Biochemist: What surface of this HEAT repeat domain-containing protein does the nanobody cover?

Target sequence: MKLSEILNKDDKALFSVCLKVLGETEFNKVKAKAIAAALHCAKDSSELKKVNIARRAINSVLTAELKRKGITNWRQLLNK

Starting nanobody: QVQLQESGGGLVQAGGSLRLSCAASGSNVEYNVMGWYRQAPGKQRELLASILPGGQAIYADSVKDRFTISRDNAKNTVYLQINSLKPEDTAVYYCNSLDINDIYYPEEYWGQGTQVTVSS

Folding the sequences together gives this model.
């Protein structure tokens, strides 16, 4: 599964914010958790539904982690 | 070059157990999302379990009470303990490695598979 083929502009921006906020080591751990969640959530879905389910699972894990760090409006960090 | 070699399959009576092994070379299982899948004849490949770089395991609901994924970093090997086997567990079992080092382009690798056959 190639993330670049399923991620849109907002998804990639979220990745960038997570990398900046968490640092490389912690971001890699959260990324692994997000990808695993996507794989397990999408396992029984059609190919088209798999892409949408995977994107939602990834975004849910990442935004939850930012929320734990006190960041509820991550888009405001894109220009910092 | 990443290579994954499964072993430990075979013929087993219902109610029995097997431990499958996946020996990796060319990559470090500790830093990958490692997974076990199975595919029965005429069925789609099914994700059973994953183990994360931090050691957390995630299971499909259908197998979580009977299967255990584990990892031995020193041997660069991932295991799947499959207990209380049923005839419907008969399938080829595949090891999967997902290298997530690249931010946008995870690299996926598969083993050749090991056959598990459960007789009644």

Structural biologist: A mostly helical face. The binder's CDR3 lies against target L3, S4, K12, F15, K31, A32 and I35, while CDR1, CDR2 and the framework cover target A32, K33, L39 and H40. All structures and outcomes here are computed rather than measured, and may be mistaken.

Biochemist: Each round mutates the binder and compares it with the running best. What does I58→N + N101→F + Y104→F do?

Structural biologist: It brings a large predicted loss. Originally, I58 rests against target H40, N101 grazes target K31, and Y104 meets target K12 while making a backbone hydrogen bond with S4. The variant cannot be placed reliably, so its contacts are unknown and no single mutation takes the blame.

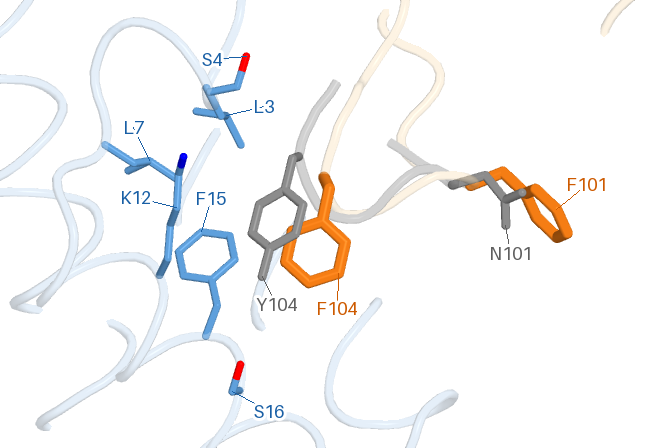
Y104→F + N101→F laid onto the earlier pose near target S4, K12 and F15, with old side chains gray, new ones orange and target residues blue. Each close-up shows one of several predicted models, with close polar atoms joined by dashes; a bond that most other predictions lack is treated as absent in the text.

Biochemist: And I58→L + N101→Y + Y104→Q?

Structural biologist: The calculation strongly disfavors it and finds no dependable pose. Leucine changes the branching beside target H40, tyrosine adds bulk near K31, and glutamine removes a ring beside K12. Any could contribute.

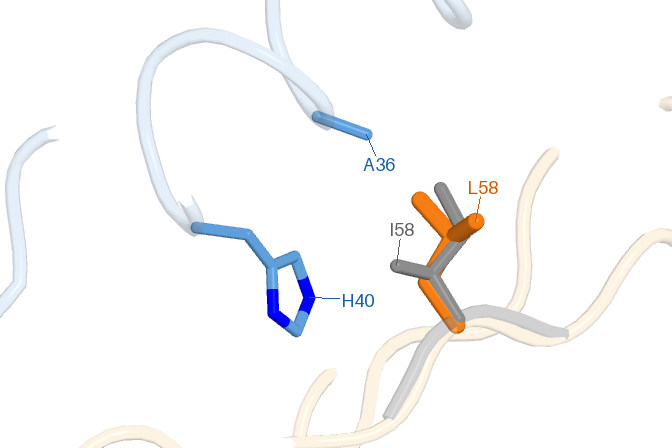
I58→L laid onto the earlier pose, beside target A36 and H40.

Biochemist: What about Y104→F alone?

Structural biologist: The prediction is essentially unchanged, so the starting design stays. Without its hydroxyl, the ring still meets target K12 and adds L7, but the backbone bond with S4 goes. Those changes may offset each other.

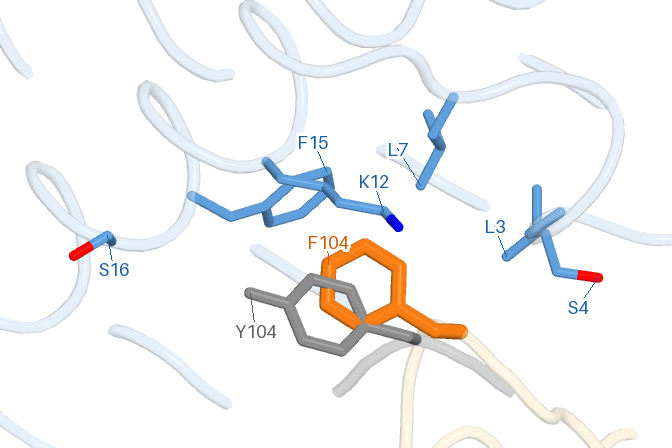
Y104→F near target S4, L7 and K12.

Biochemist: How does I100→V + I103→V + Y104→F fare?

Structural biologist: It is much less likely to bind, by the model, and its placement is uncertain. Binder I100 normally fits against target K31, A32 and I35, and binder I103 against target F15. Each valine is a carbon smaller, which may loosen that packing.

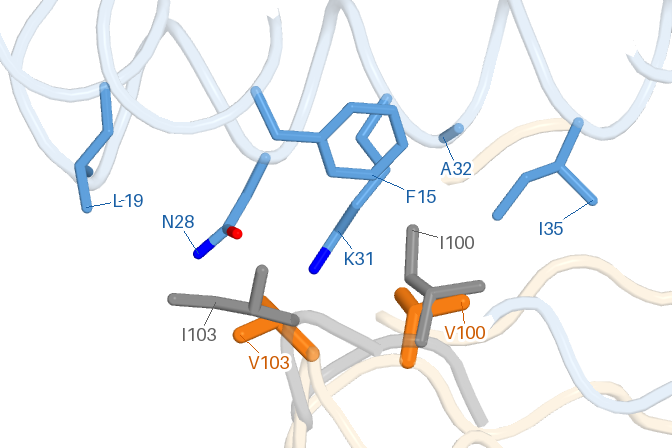
I100→V + I103→V laid onto the earlier pose, near target F15, K31 and I35.

Biochemist: And I100→V by itself?

Structural biologist: That alone gives a large predicted loss. There is no trustworthy pose to inspect, but I infer that isoleucine's extra carbon helps fill the space beside target A32 and I35.

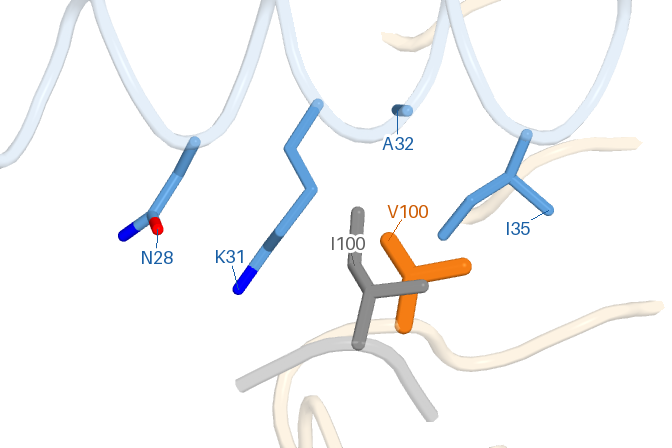
I100→V with target K31, A32 and I35.

Biochemist: What happens with L52→F + D102→L + P106→F?

Structural biologist: It is heavily disfavored by the calculation, with no settled pose. Beforehand, L52 contacts target K33, D102 brushes target K31, and P106 touches target L3. The rings may be too bulky, or losing a negative charge near lysine may hurt.

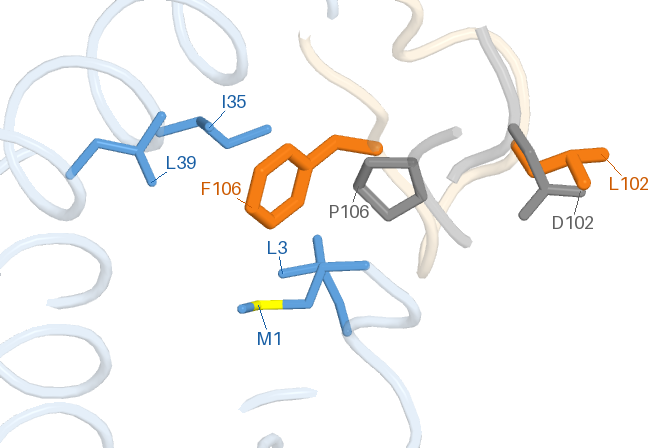
D102→L + P106→F with target M1, L3 and I35.

Biochemist: How about Y31→F + N101→S + P106→I?

Structural biologist: A large predicted gain makes this the running best. Where proline touches target L3, I106 also reaches target M1 and I35 and forms a backbone hydrogen bond with M1. Unlike proline, isoleucine offers a backbone NH and a projecting hydrophobic side chain. That is a plausible explanation, though the mutation is not isolated. Binder position 31 has no lasting contact either way, and 101 trades a faint touch on target K31 for one on N28.

Elsewhere, binder I103 gains a backbone hydrogen bond to target K31 and binder Y104 reaches target F15, while binder S50 loses its packing against target H40.

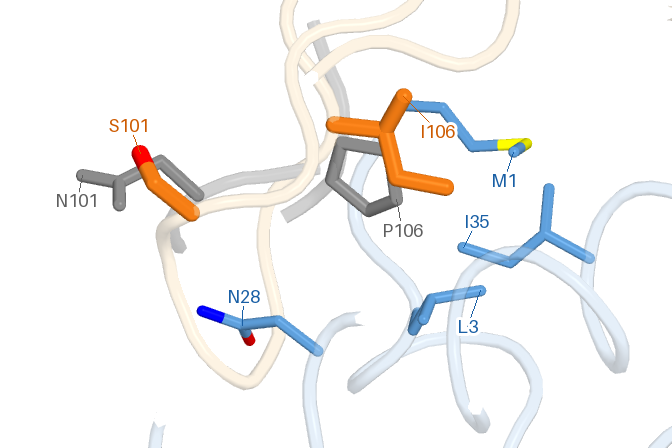
N101→S + P106→I with target M1, L3, N28 and I35.

Biochemist: With those carried forward, what does V33→A do?

Structural biologist: Binding becomes far less likely, by the model, and no clear pose emerges. Binder V33 sits against target A32, and alanine may be too short to reach such a small partner.

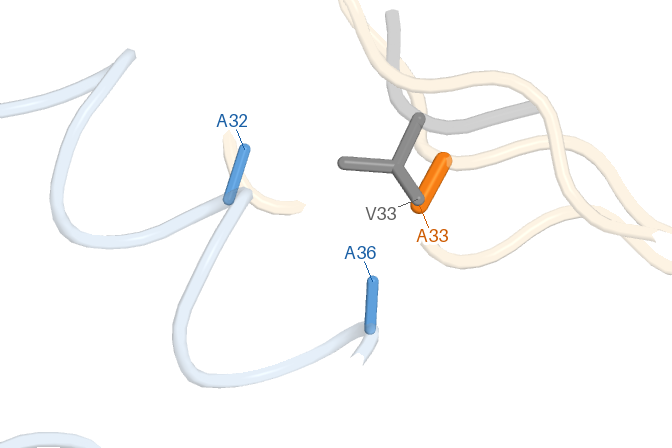
V33→A beside target A32 and A36.

Biochemist: And V33→H + L52→M + S101→R?

Structural biologist: The predicted loss is large, and the new contacts are uncertain. Histidine brings a polar ring where valine meets target A32, and flexible methionine replaces leucine against A32 and K33. Arginine adds positive charge near a lysine-rich helix. Their effects cannot be separated.

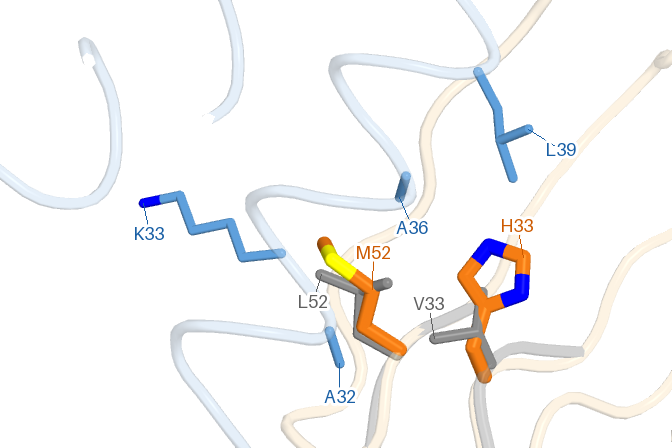
V33→H + L52→M near target A32, K33 and A36.

Biochemist: What of V33→P + S101→G + Y105→L?

Structural biologist: The calculation disfavors it sharply and cannot place it with confidence. Proline restricts the backbone opposite target A32, glycine loosens CDR3, and leucine replaces a ring lying against target M1 and K2. Altered loop shape is one possible cause.

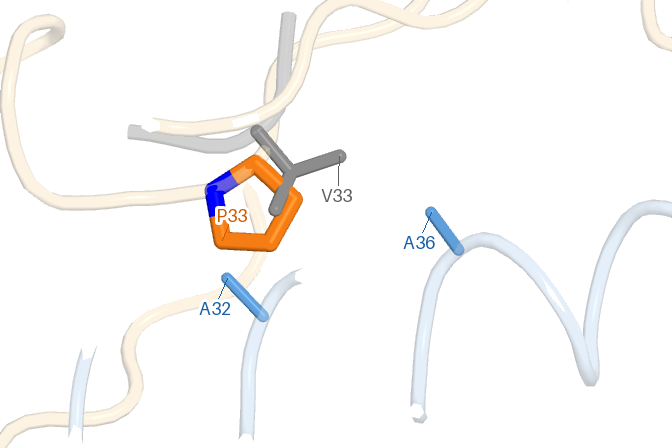
V33→P beside target A32 and A36.

Biochemist: What does I100→V + I103→V + Y104→F do on this running best?

Structural biologist: It gives a large predicted loss here too. Both valines keep their backbone hydrogen bonds to target K31, but position 100 loses its packing against target K31, A32 and I35, and 103 loses target F15 and F27. Binder L52 also leaves target A32. F104 adds target L7 and a backbone bond with S4, yet that apparently cannot replace the hydrophobic fit.

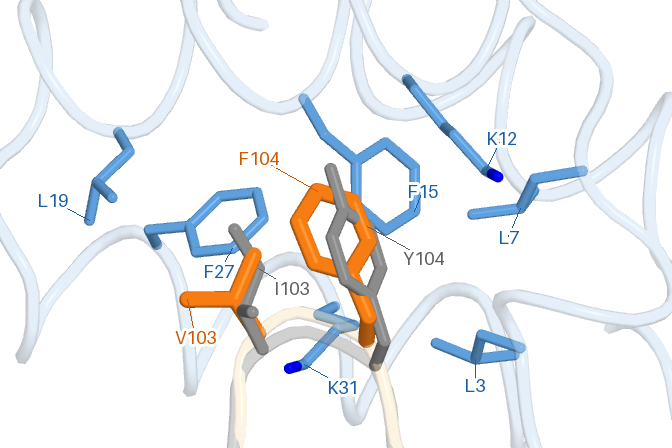
I103→V + Y104→F near target L7, K12, F15 and F27.

Biochemist: And S101→K?

Structural biologist: By the model, it is much less likely to bind. Serine skims target N28, whereas lysine skims target K33 in a shifted pose. Binder I100 loses packing against target K31 and I35, and binder L52 against target A32. Repulsion from the target's lysines could explain the shift, as could added bulk.

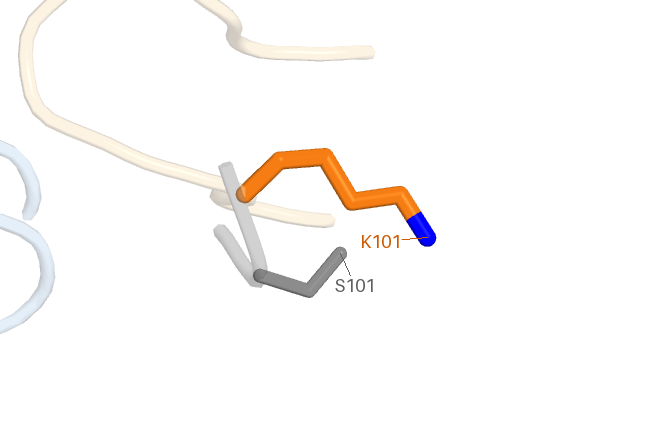
S101→K, with the old binder laid onto the new pose.

Biochemist: How does Y104→F alone fare in this background?

Structural biologist: It is favored by the calculation and joins the running best. Either ring contacts target K12 and F15, and the backbone bond with target L3 disappears, so the contacts do not explain the gain. The same mutation is neutral in the starting design, which suggests that context matters.

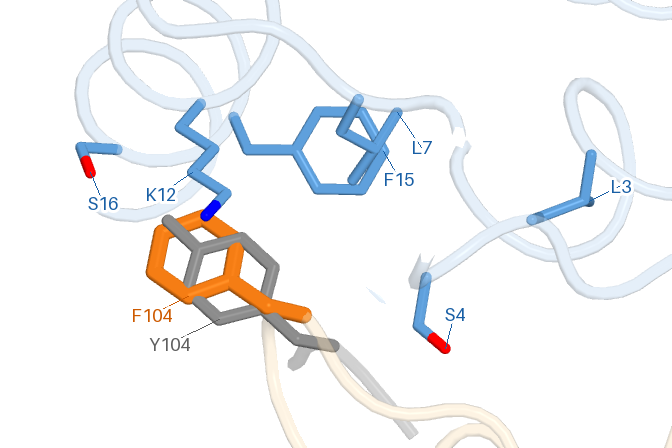
Y104→F near target L3, K12 and F15.

Biochemist: What about S101→A?

Structural biologist: There is no appreciable predicted change, and serine stays. Its glancing contact, now with target K31, vanishes, while binder I106 picks up target M1. The serine hydroxyl seems dispensable.

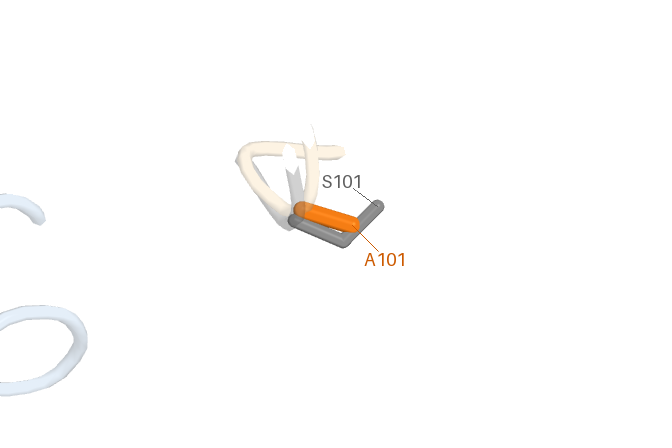
S101→A, with no target residue close enough to draw.

Biochemist: And I58→F + I100→V + F104→Y?

Structural biologist: That is a predicted loss. F58 keeps target H40 and adds A36, but V100 loses target A32, and binder I103 loses target F27. Y104 keeps the ring's contacts. Earlier rounds point toward the valine and perhaps the tyrosine, leaving the effect of F58 unresolved.

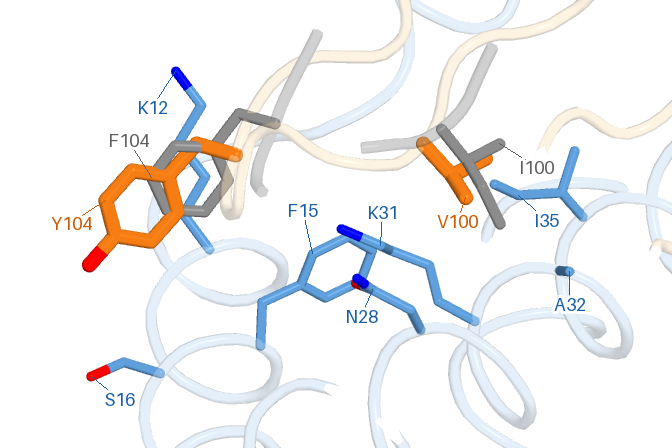
I100→V + F104→Y with target K12, F15, A32 and I35.

Biochemist: What does I100→T do?

Structural biologist: The calculation strongly disfavors it. Threonine retains the backbone bond to target K31 and contact with I35, but loses packing against K31 and A32. Binder L52 loses target A32 too. A smaller, polar side chain seems poorly suited here, even though binder F104 and Y105 gain target L7 and M1, respectively.

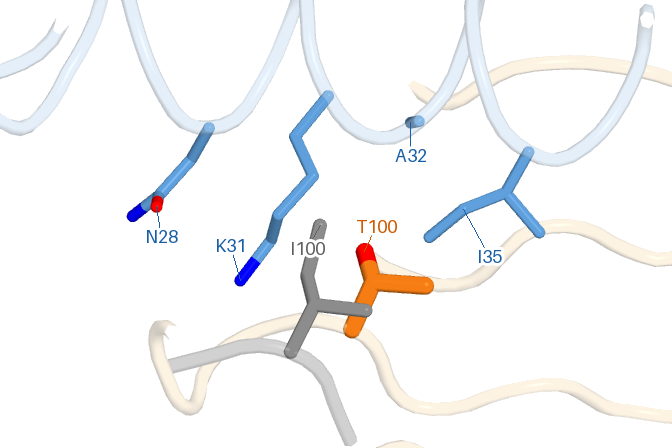
I100→T beside target K31, A32 and I35.

Biochemist: How about E30→R?

Structural biologist: The design is more likely to bind, by the model, and becomes the running best. Neither glutamate nor arginine makes a persistent target contact from this CDR1 position, so the contacts leave the benefit of this charge reversal unexplained.

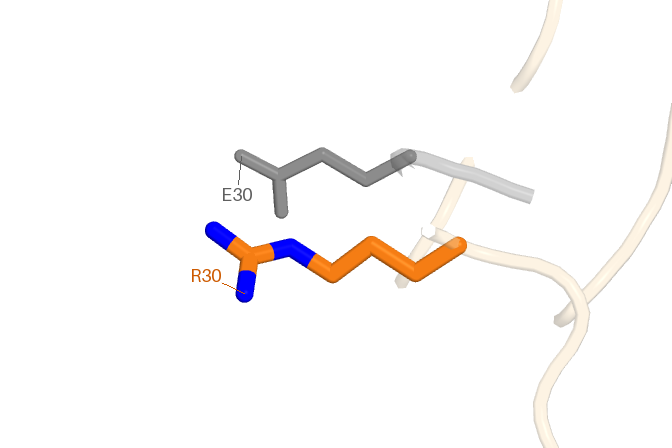
E30→R, with no target residue near enough to show.

Biochemist: And I103→F?

Structural biologist: A predicted loss follows. Like isoleucine, the ring contacts target F15, L19 and F27. Backbone bonds appear from binder 103, 104 and 106 to target K31, L3 and M1, respectively, and binder Y105 reaches target K2. However, binder F104 loses target F15, so the larger residue may crowd its neighbor.

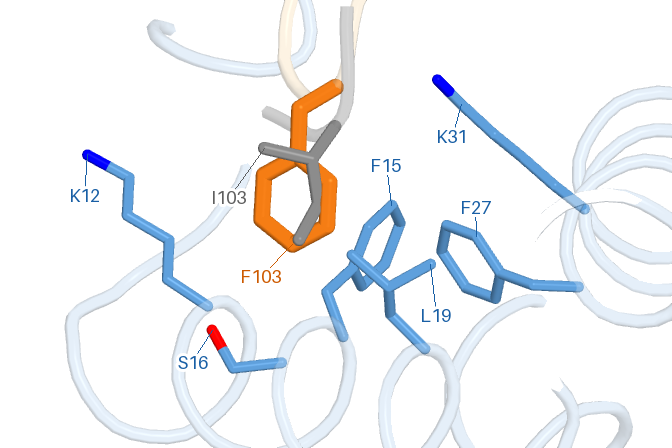
I103→F among target F15, L19, F27 and K31.

Biochemist: What about I103→Y?

Structural biologist: It is strongly disfavored by the calculation. Tyrosine keeps target F15, L19 and F27, hydrogen-bonds to the backbone of target S16, and bonds through its own backbone to target K31. Those contacts do not account for the loss, though fitting a bulky ring and hydroxyl into a hydrophobic patch may be costly.

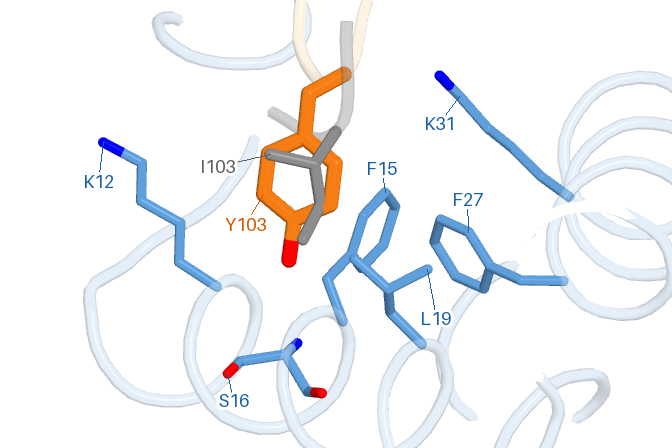
I103→Y among target F15, S16, L19 and F27.

Biochemist: Which design is best overall?

Structural biologist: The one carrying E30→R + Y31→F + N101→S + Y104→F + P106→I, a large predicted gain over the start, with a confidently modelled interface.

Its sequence is: QVQLQESGGGLVQAGGSLRLSCAASGSNVRFNVMGWYRQAPGKQRELLASILPGGQAIYADSVKDRFTISRDNAKNTVYLQINSLKPEDTAVYYCNSLDISDIFYIEEYWGQGTQVTVSS

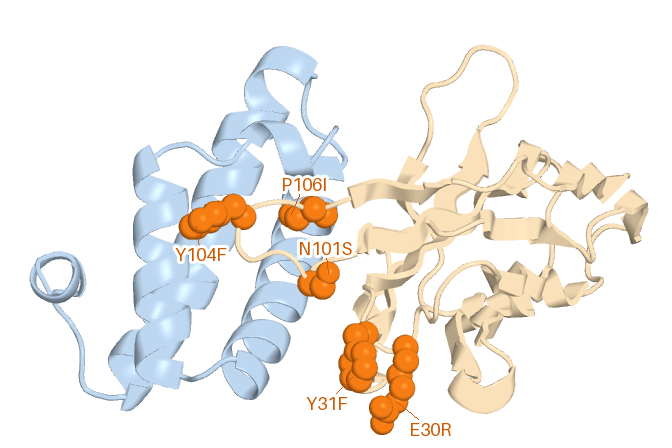
The whole final complex, with the target pale blue, the binder pale orange and side chains that differ from the start as orange spheres.

Biochemist: So what does this target want from a binder?

Structural biologist: The predictions favor closely fitted hydrophobic side chains in CDR3: isoleucine at 100 against target K31, A32 and I35, isoleucine at 103 against target F15, L19 and F27, and phenylalanine at 104 against target K12 and F15. Isoleucine at 106, against target L3 and I35, is favored as part of a combination. The backbone at binder 100 and 102 hydrogen-bonds to target K31.

Outside CDR3, binder V33, L52 and P53 cover target A32, while binder L47 and I58 lie against target H40, which also hydrogen-bonds with binder S50. Of these, only V33 is probed alone. The predictions also favor a small residue, serine or alanine, at binder 101, and arginine over glutamate at 30.

They argue against shrinking binder 33 or 100, putting lysine at 101, or placing phenylalanine or tyrosine at 103. On this surface, extra modelled hydrogen bonds do not appear to make up for a poorer side-chain fit.